# Substitutions in a nanobody against an SRPBCC domain protein

The surface covered by this nanobody combined two kinds of terrain: a helical face rich in aromatic and aliphatic side chains, and a neighbouring strand with an exposed backbone edge. It belonged to an SRPBCC domain-containing protein from Pseudomonadaceae. Nothing was measured in a laboratory, so every structure and effect below is a computed prediction.

Target sequence: MGMKKPHLEIEKAAVDGDKFEGLVLYELVAMPKTFKWWVPENKDEYRTALGNPPVFSCAPQYCTLTLDLGNGWEARATFNEVALSDWRSFFVRFKASTREIMEKYYGI

Starting nanobody: QVQLQESGGGLVQPGGSLRLSCAASGSIFNIFGMGWYRQTPGNQRELVATIVLGILIFYADSLKGRFTISRENAENTVYLQMNSLKPEDTAIYYCKYSIRRRGGRISDYWGQGTQVTVSS

Predicted starting complex, target first:
């Protein structure tokens, strides 16, 4: 579920956690609205090559998505949080684009 | 026309850090990719990390926790921050820029390489 800071607790957001249909918001207990994790409500709907659900990690100015590729590589994209209004399409296109780019331009 | 210059290599002890830089001469538009490769004697150059379309970053899993690729805002400079260096990281590191041309063709440009030596 995200962060490697052992003293920081993460929980479901009490407010505004349903802003993006199909996603659930998690935040730091001590510092809400500073770092956000949007996680699919149905974790089986979309999975990476290694079977992980996507986690959309957002800081105040931008978000990131890291995608394991199943071949010893991973991809990372940055994006604006507003893209999460259509996160399913975004995830599908990101997954397809990373496969195409790696195969076509890098031979992996 | 496009010339790339790496810098920041050198000799470092295991566990140390280095930051490689790659600067391009002249004006460059339509950059498709900026990346780092490394090569040891007798082997092919291998991709270390690359930034594609300014926003997609690819890393080899074995290196992602130790190496970080980045670029300056709106700049033709790419960096490779290398931490927790191991003797196995000893290699010549090359930067490569891939430029999109009219018609969609990609042209690759390579730097001359910078030596990184990790020695106890």
């Amino acid at each position: 579920m995200g962060m490697k800071k052992p003293h920081l607790e993460i929980e479901k957001a009490a407010v505004d956690g349903d802003k993006f249909e199909g996603l659930v918001l998690y935040e730091l207990v001590a510092m809400p609205k500073t770092f956000k994790w949007w996680v699919p409500e149905n974790k089986d709907e979309y999975r990476t090559a290694l079977g992980n659900p996507p986690v959309f990690s957002c800081a105040p100015q931008y978000c990131t998505l890291t995608l394991d590729l199943g071949n010893g590589w991973e991809a990372r994209a940055t994006f604006n949080e507003v893209a999460l209004s259509d996160w399913r399409s975004f995830f599908v296109r990101f997954k397809a684009s990373t496969r195409e780019i790696m195969e076509k331009y890098y031979g992996i | 026309q496009v010339q790339l210059q790496e810098s920041g290599g050198g000799l470092v002890q295991p566990g140390g850090s280095l930051r490689l830089s790659c600067a391009a001469s002249g004006s460059i538009f339509n950059i498709f990719g900026m990346g780092w490769y490394r090569q040891t004697p007798g082997n092919q150059r291998e991709l270390v990390a690359t930034i594609v379309l300014g926003i997609l970053i690819f890393y080899a899993d074995s290196l992602k926790g130790r190496f970080t690729i980045s670029r300056e805002n709106a700049e033709n400079t790419v960096y490779l921050q290398m931490n927790s260096l191991k003797p196995e990281d000893t290699a010549i590191y090359y930067c490569k820029y891939s430029i999109r041309r009219r018609g969609g063709r990609i042209s690759d440009y390579w730097g001359q390489g910078t030596q990184v030596t990790v020695s106890s």

Residues are numbered sequentially along each chain, without an antibody numbering scheme. At the start, the binder's CDR2 paired with the target strand at Glu74 and Arg76, and laid Phe58 against the helical face. Binder Phe32 and Ile106 touched target Tyr105, while binder Thr50 hydrogen-bonded to target Tyr106. Each candidate was built on, and compared with, the best design so far, called the incumbent.

## Candidate 1

The variant with tyrosine in place of Leu56, in CDR2, was predicted to be a stronger binder than the starting design. Leucine had reached only target Phe94, whereas tyrosine also lay against Ser97, Thr98 and Ile101. The longer, flat side chain probably covered more of the helix. Binder Asp61 also gained hydrogen bonds to the backbone of target Trp73 and Glu74. This candidate became the incumbent.

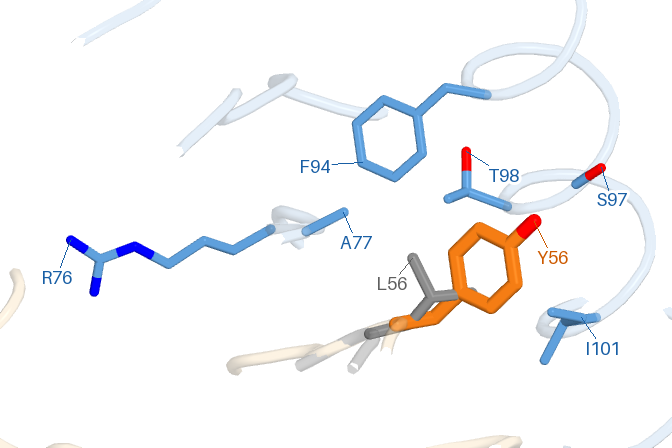
Tyrosine in place of Leu56 near target Phe94, Ser97, Thr98 and Ile101, with the old side chain gray, the new one orange and target residues blue. These views use one predicted model apiece and draw its polar contacts as dashes; the text follows the consensus of the predictions, so the two can differ.

## Candidate 2

According to the model, phenylalanine in place of Tyr56, tyrosine in place of Phe58 and arginine in place of Ile106 likely diminished binding greatly. No reliable pose emerged. Phe58 had occupied a largely nonpolar patch formed by target Leu69, Trp73, Ala75, Thr98, Ile101 and Met102, where an added hydroxyl might lack a partner. The other substitutions removed a hydroxyl beside the helix and introduced a charge beside target Tyr105, so the cause remained open.

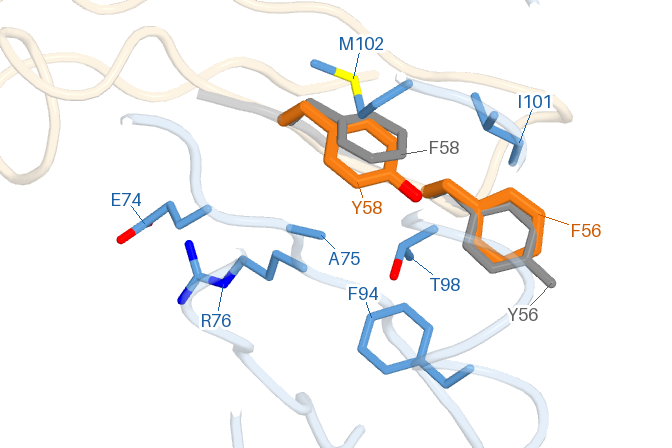
Phe56 and Tyr58 overlaid on the earlier pose, near target Ala75, Phe94, Thr98, Ile101 and Met102.

## Candidate 3

The computed effect of proline in place of Tyr56 and threonine in place of Tyr59 was strongly detrimental. The model could not settle on a complex. Proline gave up the ring that had covered the helix and may have distorted CDR2, while threonine shortened a side chain that had rested against target Glu74.

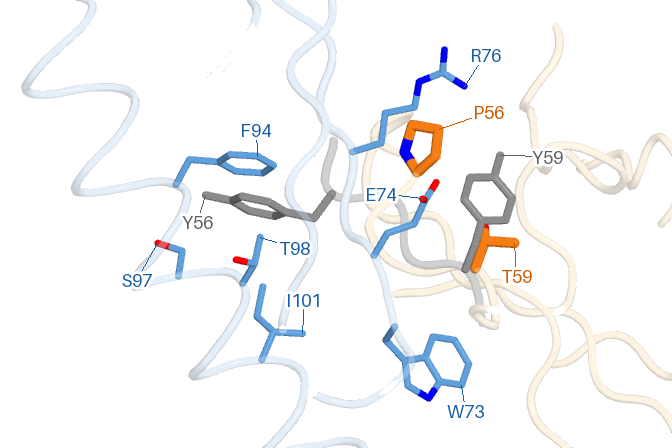
Pro56 and Thr59 overlaid on the earlier pose, near target Glu74, Phe94, Ser97 and Ile101.

## Candidate 4

For the modelled complex, leucine in place of Phe58 with methionine in place of Ile106 was a sharply affinity-reducing change. The binder's placement became uncertain. Both substitutions were nonpolar, which suggested that hydrophobicity alone was insufficient. Leucine may have underfilled the space of the phenyl ring, although methionine beside target Tyr105 could also have contributed.

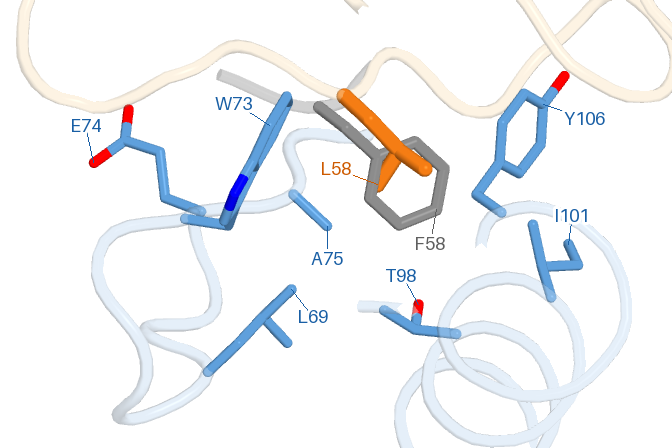
Leucine in place of Phe58, near target Leu69, Trp73, Ala75, Thr98 and Ile101.

## Candidate 5

The short version for tryptophan in place of Tyr56: likely much worse binding in the model. No dependable pose was found, and here a single substitution was responsible. Since tyrosine had improved on leucine, size apparently helped only up to a point. The wider indole may not have fitted along the helix between target Phe94 and Ile101.

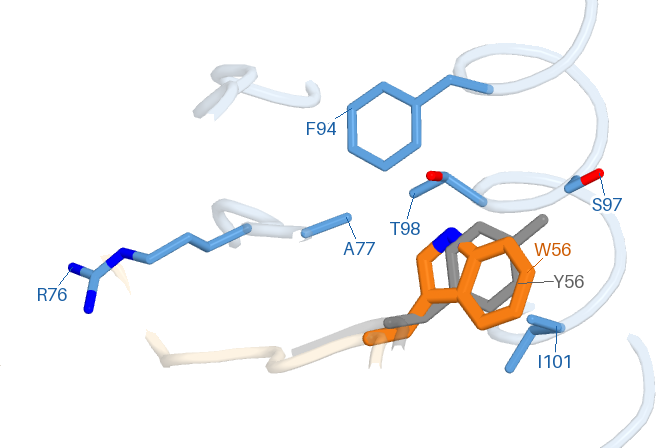
Tryptophan in place of Tyr56, near target Phe94, Ser97, Thr98 and Ile101.

## Candidate 6

Compared with the incumbent, the binder carrying asparagine in place of Phe32, alanine in place of Ile57 and phenylalanine in place of Tyr59 showed a large predicted loss of affinity. Its position was unresolved. Backbone bonds from residues 57 and 59 to the target strand remained chemically possible, but alanine offered less surface to target Arg76, and asparagine removed a CDR1 ring from target Tyr105. These losses may have added up.

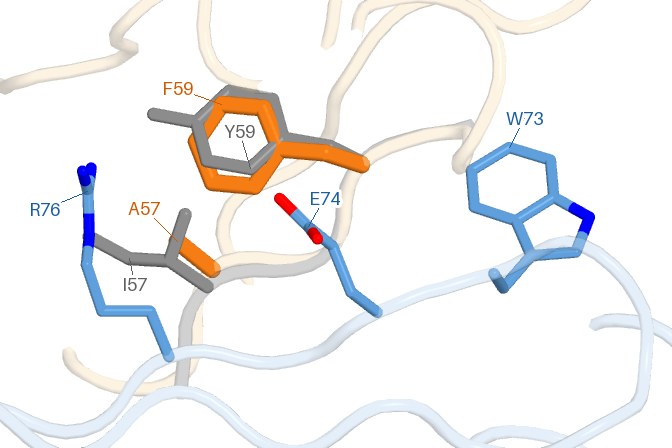
Ala57 and Phe59 beside target Trp73, Glu74 and Arg76.

## Candidate 7

The variant with alanine in place of Tyr56 and tyrosine in place of Phe58 was predicted to be a far weaker binder than the incumbent. It yielded no trustworthy complex. Alanine was too short to span the helix as tyrosine had, and position 58 again brought a hydroxyl to a nonpolar patch. Either could have been responsible.

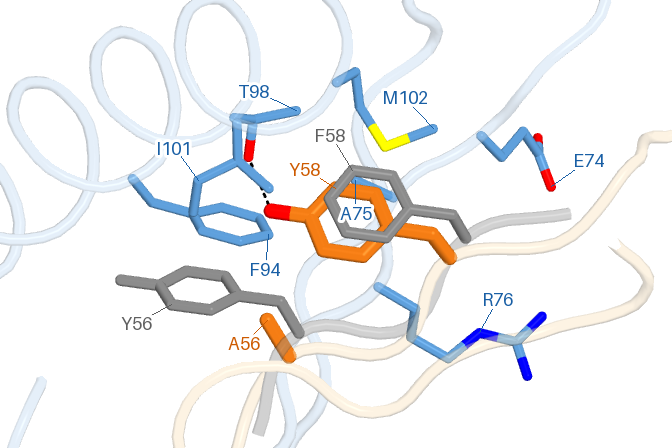
Ala56 and Tyr58 near target Ala75, Phe94, Thr98, Ile101 and Met102.

## Candidate 8

By the model's account, leucine in place of Phe32 and arginine in place of Tyr56 likely weakened binding severely. The new contacts could not be read with confidence. The pair removed aromatic rings from beside target Tyr105 and Phe94, and a flexible, charged arginine was plausibly a poor match for that uncharged stretch of helix.

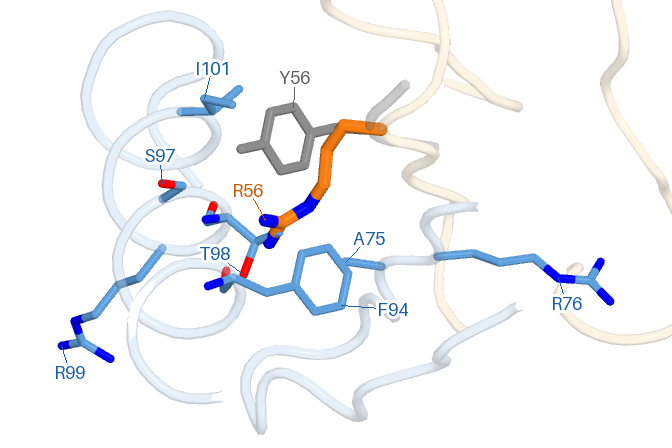
Arginine in place of Tyr56, overlaid on the earlier pose near target Phe94, Thr98, Arg99 and Ile101.

## Candidate 9

The predicted effect of phenylalanine in place of Thr50 and glutamate in place of Ile57 was roughly neutral. Phe50 gave up the hydrogen bond to target Tyr106 but touched Trp73, Met102 and Tyr106. Glu57 kept the backbone bond to target Arg76 and added a salt bridge with it. Elsewhere, binder Leu47 lost contact with target Tyr106, Tyr56 with target Thr98, and Asp61 its bond to target Trp73. Gains and losses seemingly cancelled, and the incumbent stayed.

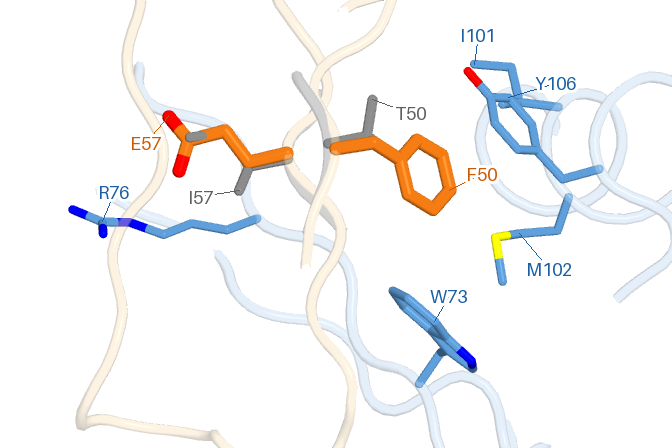
Phe50 and Glu57 near target Trp73, Arg76, Met102 and Tyr106.

## Candidate 10

In the computed complex, tyrosine in place of Arg100, in CDR3, was a strongly affinity-reducing change. The model no longer placed the binder reliably. Arginine had only grazed target Tyr105, so the contacts did not explain an effect this large.

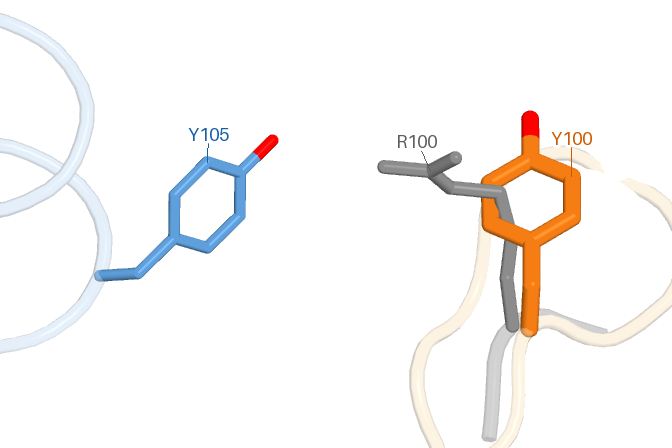
Tyrosine in place of Arg100, overlaid on the earlier pose near target Tyr105.

## Candidate 11

In short, the prediction for tyrosine in place of Phe32 and leucine in place of Tyr59 was better binding. Tyr32 kept a ring against target Tyr105. Leu59 preserved the backbone bond to target Glu74 but no longer leaned on that residue, which now formed a salt bridge with binder Lys64. The smaller side chain may have made room for this pairing, though neither substitution was tested alone. Binder Tyr56 also reached target Ala77, while Asp61 lost its bond to target Trp73. Both substitutions passed into the new incumbent.

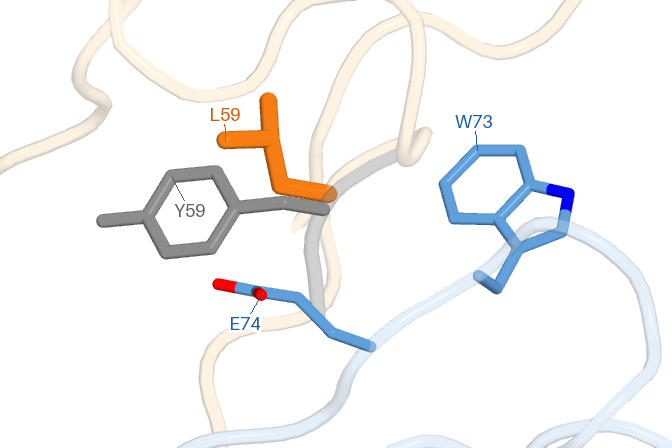
Leucine in place of Tyr59, beside target Trp73 and Glu74.

## Candidate 12

Relative to the incumbent, the binder carrying phenylalanine in place of both Ile55 and Ile106 showed a predicted gain in affinity. Ile55 had only brushed the target strand, whereas Phe55 nestled against target Ala77 and Phe94, and binder Tyr56 left Ala77. Phe106 maintained the contact with target Tyr105. New hydrogen bonds joined binder Tyr56 to target Ser97 and binder Ser98 to target Tyr105. Rings probably suited both aromatic neighbourhoods, and the pair was carried forward.

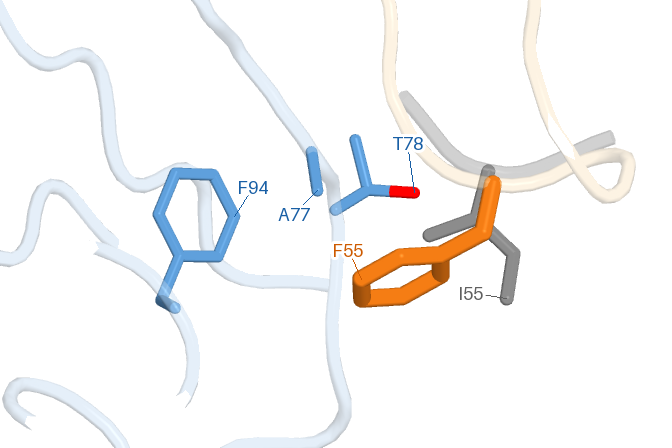
Phenylalanine in place of Ile55, near target Ala77, Thr78 and Phe94.

## Candidate 13

The variant with valine in place of Lys96, at the base of CDR3, was predicted to bind far more weakly than the incumbent. No convincing pose remained. Lysine had hydrogen-bonded to target Tyr105, which the short, nonpolar valine side chain could not do. Losing that bond, or local support for CDR3, may explain the result.

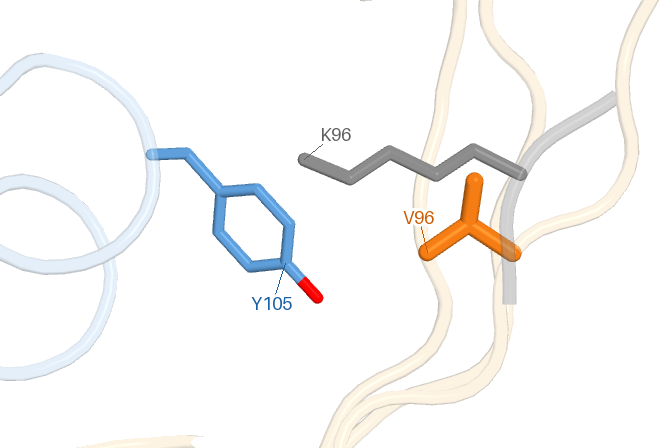
Valine in place of Lys96, near target Tyr105.

## Candidate 14

The model indicated that arginine in place of Tyr32 and isoleucine in place of Phe58 likely diminished binding greatly. The binder adopted a different pose. Arg32 formed a salt bridge with target Glu11 instead of touching Tyr105, and Ile58 left the nonpolar patch for target Lys4. Removing both rings apparently left too little to hold the original site.

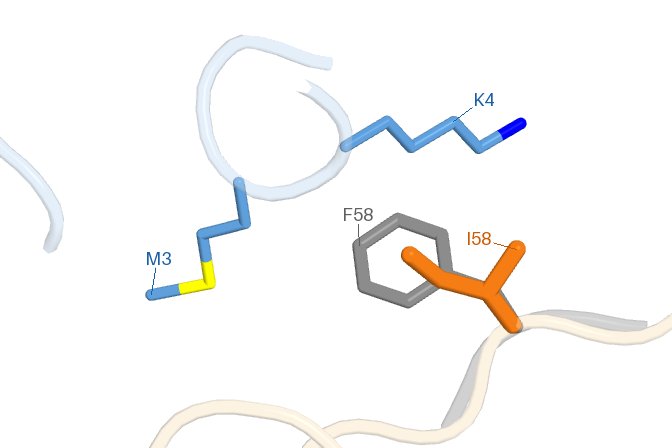
Isoleucine in place of Phe58 near target Met3 and Lys4, with the old binder overlaid on the new pose.

## Candidate 15

The computed effect of alanine in place of Gly33, aspartate in place of Gly54 and lysine in place of Arg100 was favorable. Residue 33 only skimmed target Tyr106 before and after, and the other two had no persistent contact, so the interface offered no explanation. Replacing glycines might have stiffened CDR1 and CDR2, but that was conjecture. All three entered the incumbent.

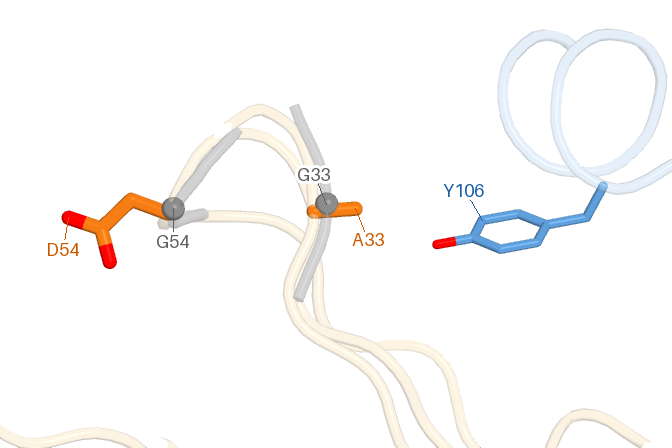
Ala33 and Asp54, shown with target Tyr106.

## Candidate 16

For the predicted complex, isoleucine in place of Thr50 with tryptophan in place of Phe55 was a heavily affinity-reducing change. The pose shifted. Ile50 touched target Tyr105 instead of bonding to Tyr106, and Trp55 traded the contacts with target Ala77 and Phe94 for a backbone bond to Thr78. Binder Val52, Tyr56 and Ile57 lost contact with target Tyr106, Thr98 and Arg76, respectively. Because an earlier candidate had tolerated losing Thr50, the bulky indole was a plausible but unproven cause.

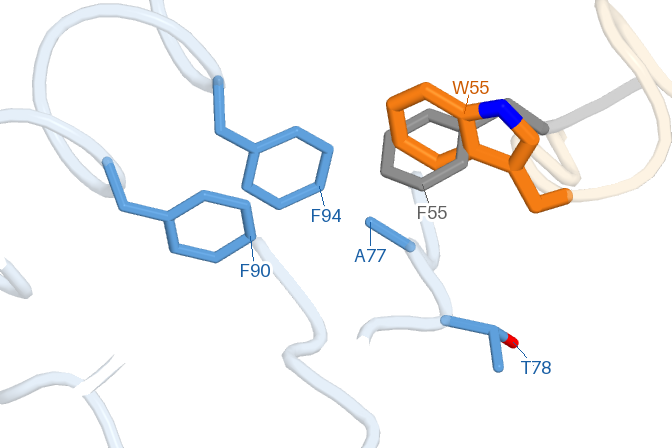
Tryptophan in place of Phe55, near target Ala77, Thr78, Phe90 and Phe94.

## The resulting design

Candidate 15 was the best overall, with a confidently modelled interface and far better predicted binding than the start. It carried Tyr32, Ala33, Asp54, Phe55, Tyr56, Leu59, Lys100 and Phe106.

Final nanobody: QVQLQESGGGLVQPGGSLRLSCAASGSIFNIYAMGWYRQTPGNQRELVATIVLDFYIFLADSLKGRFTISRENAENTVYLQMNSLKPEDTAIYYCKYSIKRRGGRFSDYWGQGTQVTVSS

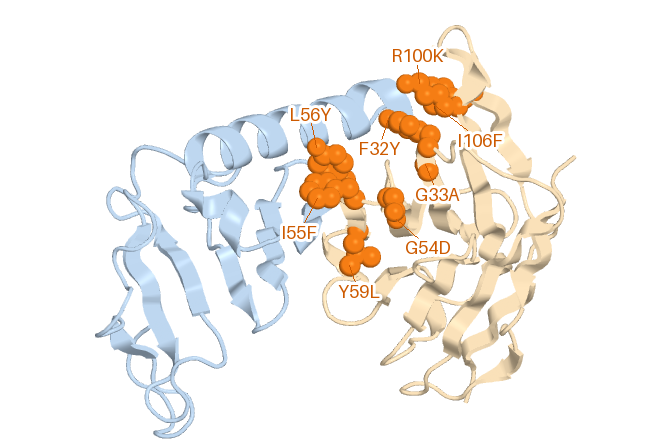
The final complex, with the target pale blue, the binder pale orange and side chains that differ from the start as orange spheres.

## What this target wanted

The predictions favored single aromatic rings in CDR2: Phe55 against target Ala77 and Phe94, Tyr56 along the helix with a hydrogen bond to Ser97, and Phe58 in the nonpolar patch. Every candidate that replaced Tyr56 or Phe58 fared far worse, although only tryptophan at 56 was tested alone.

Along the target strand, they favored backbone pairing from binder positions 57, 59 and 61, with some side-chain freedom at the first two, and Lys64 opposite target Glu74. Around target Tyr105, the best design placed rings at binder positions 32 and 106 and hydrogen bonds from Ser98 and Asp108. Binder Leu47, Thr50 and Val52 covered target Tyr106.

The predictions argued against tryptophan at 56, valine at 96 and tyrosine at 100. Less certainly, they also disfavored tryptophan at 55 and giving up the ring at 32. New salt bridges or hydrogen bonds did not rescue candidates that lost the established aromatic contacts.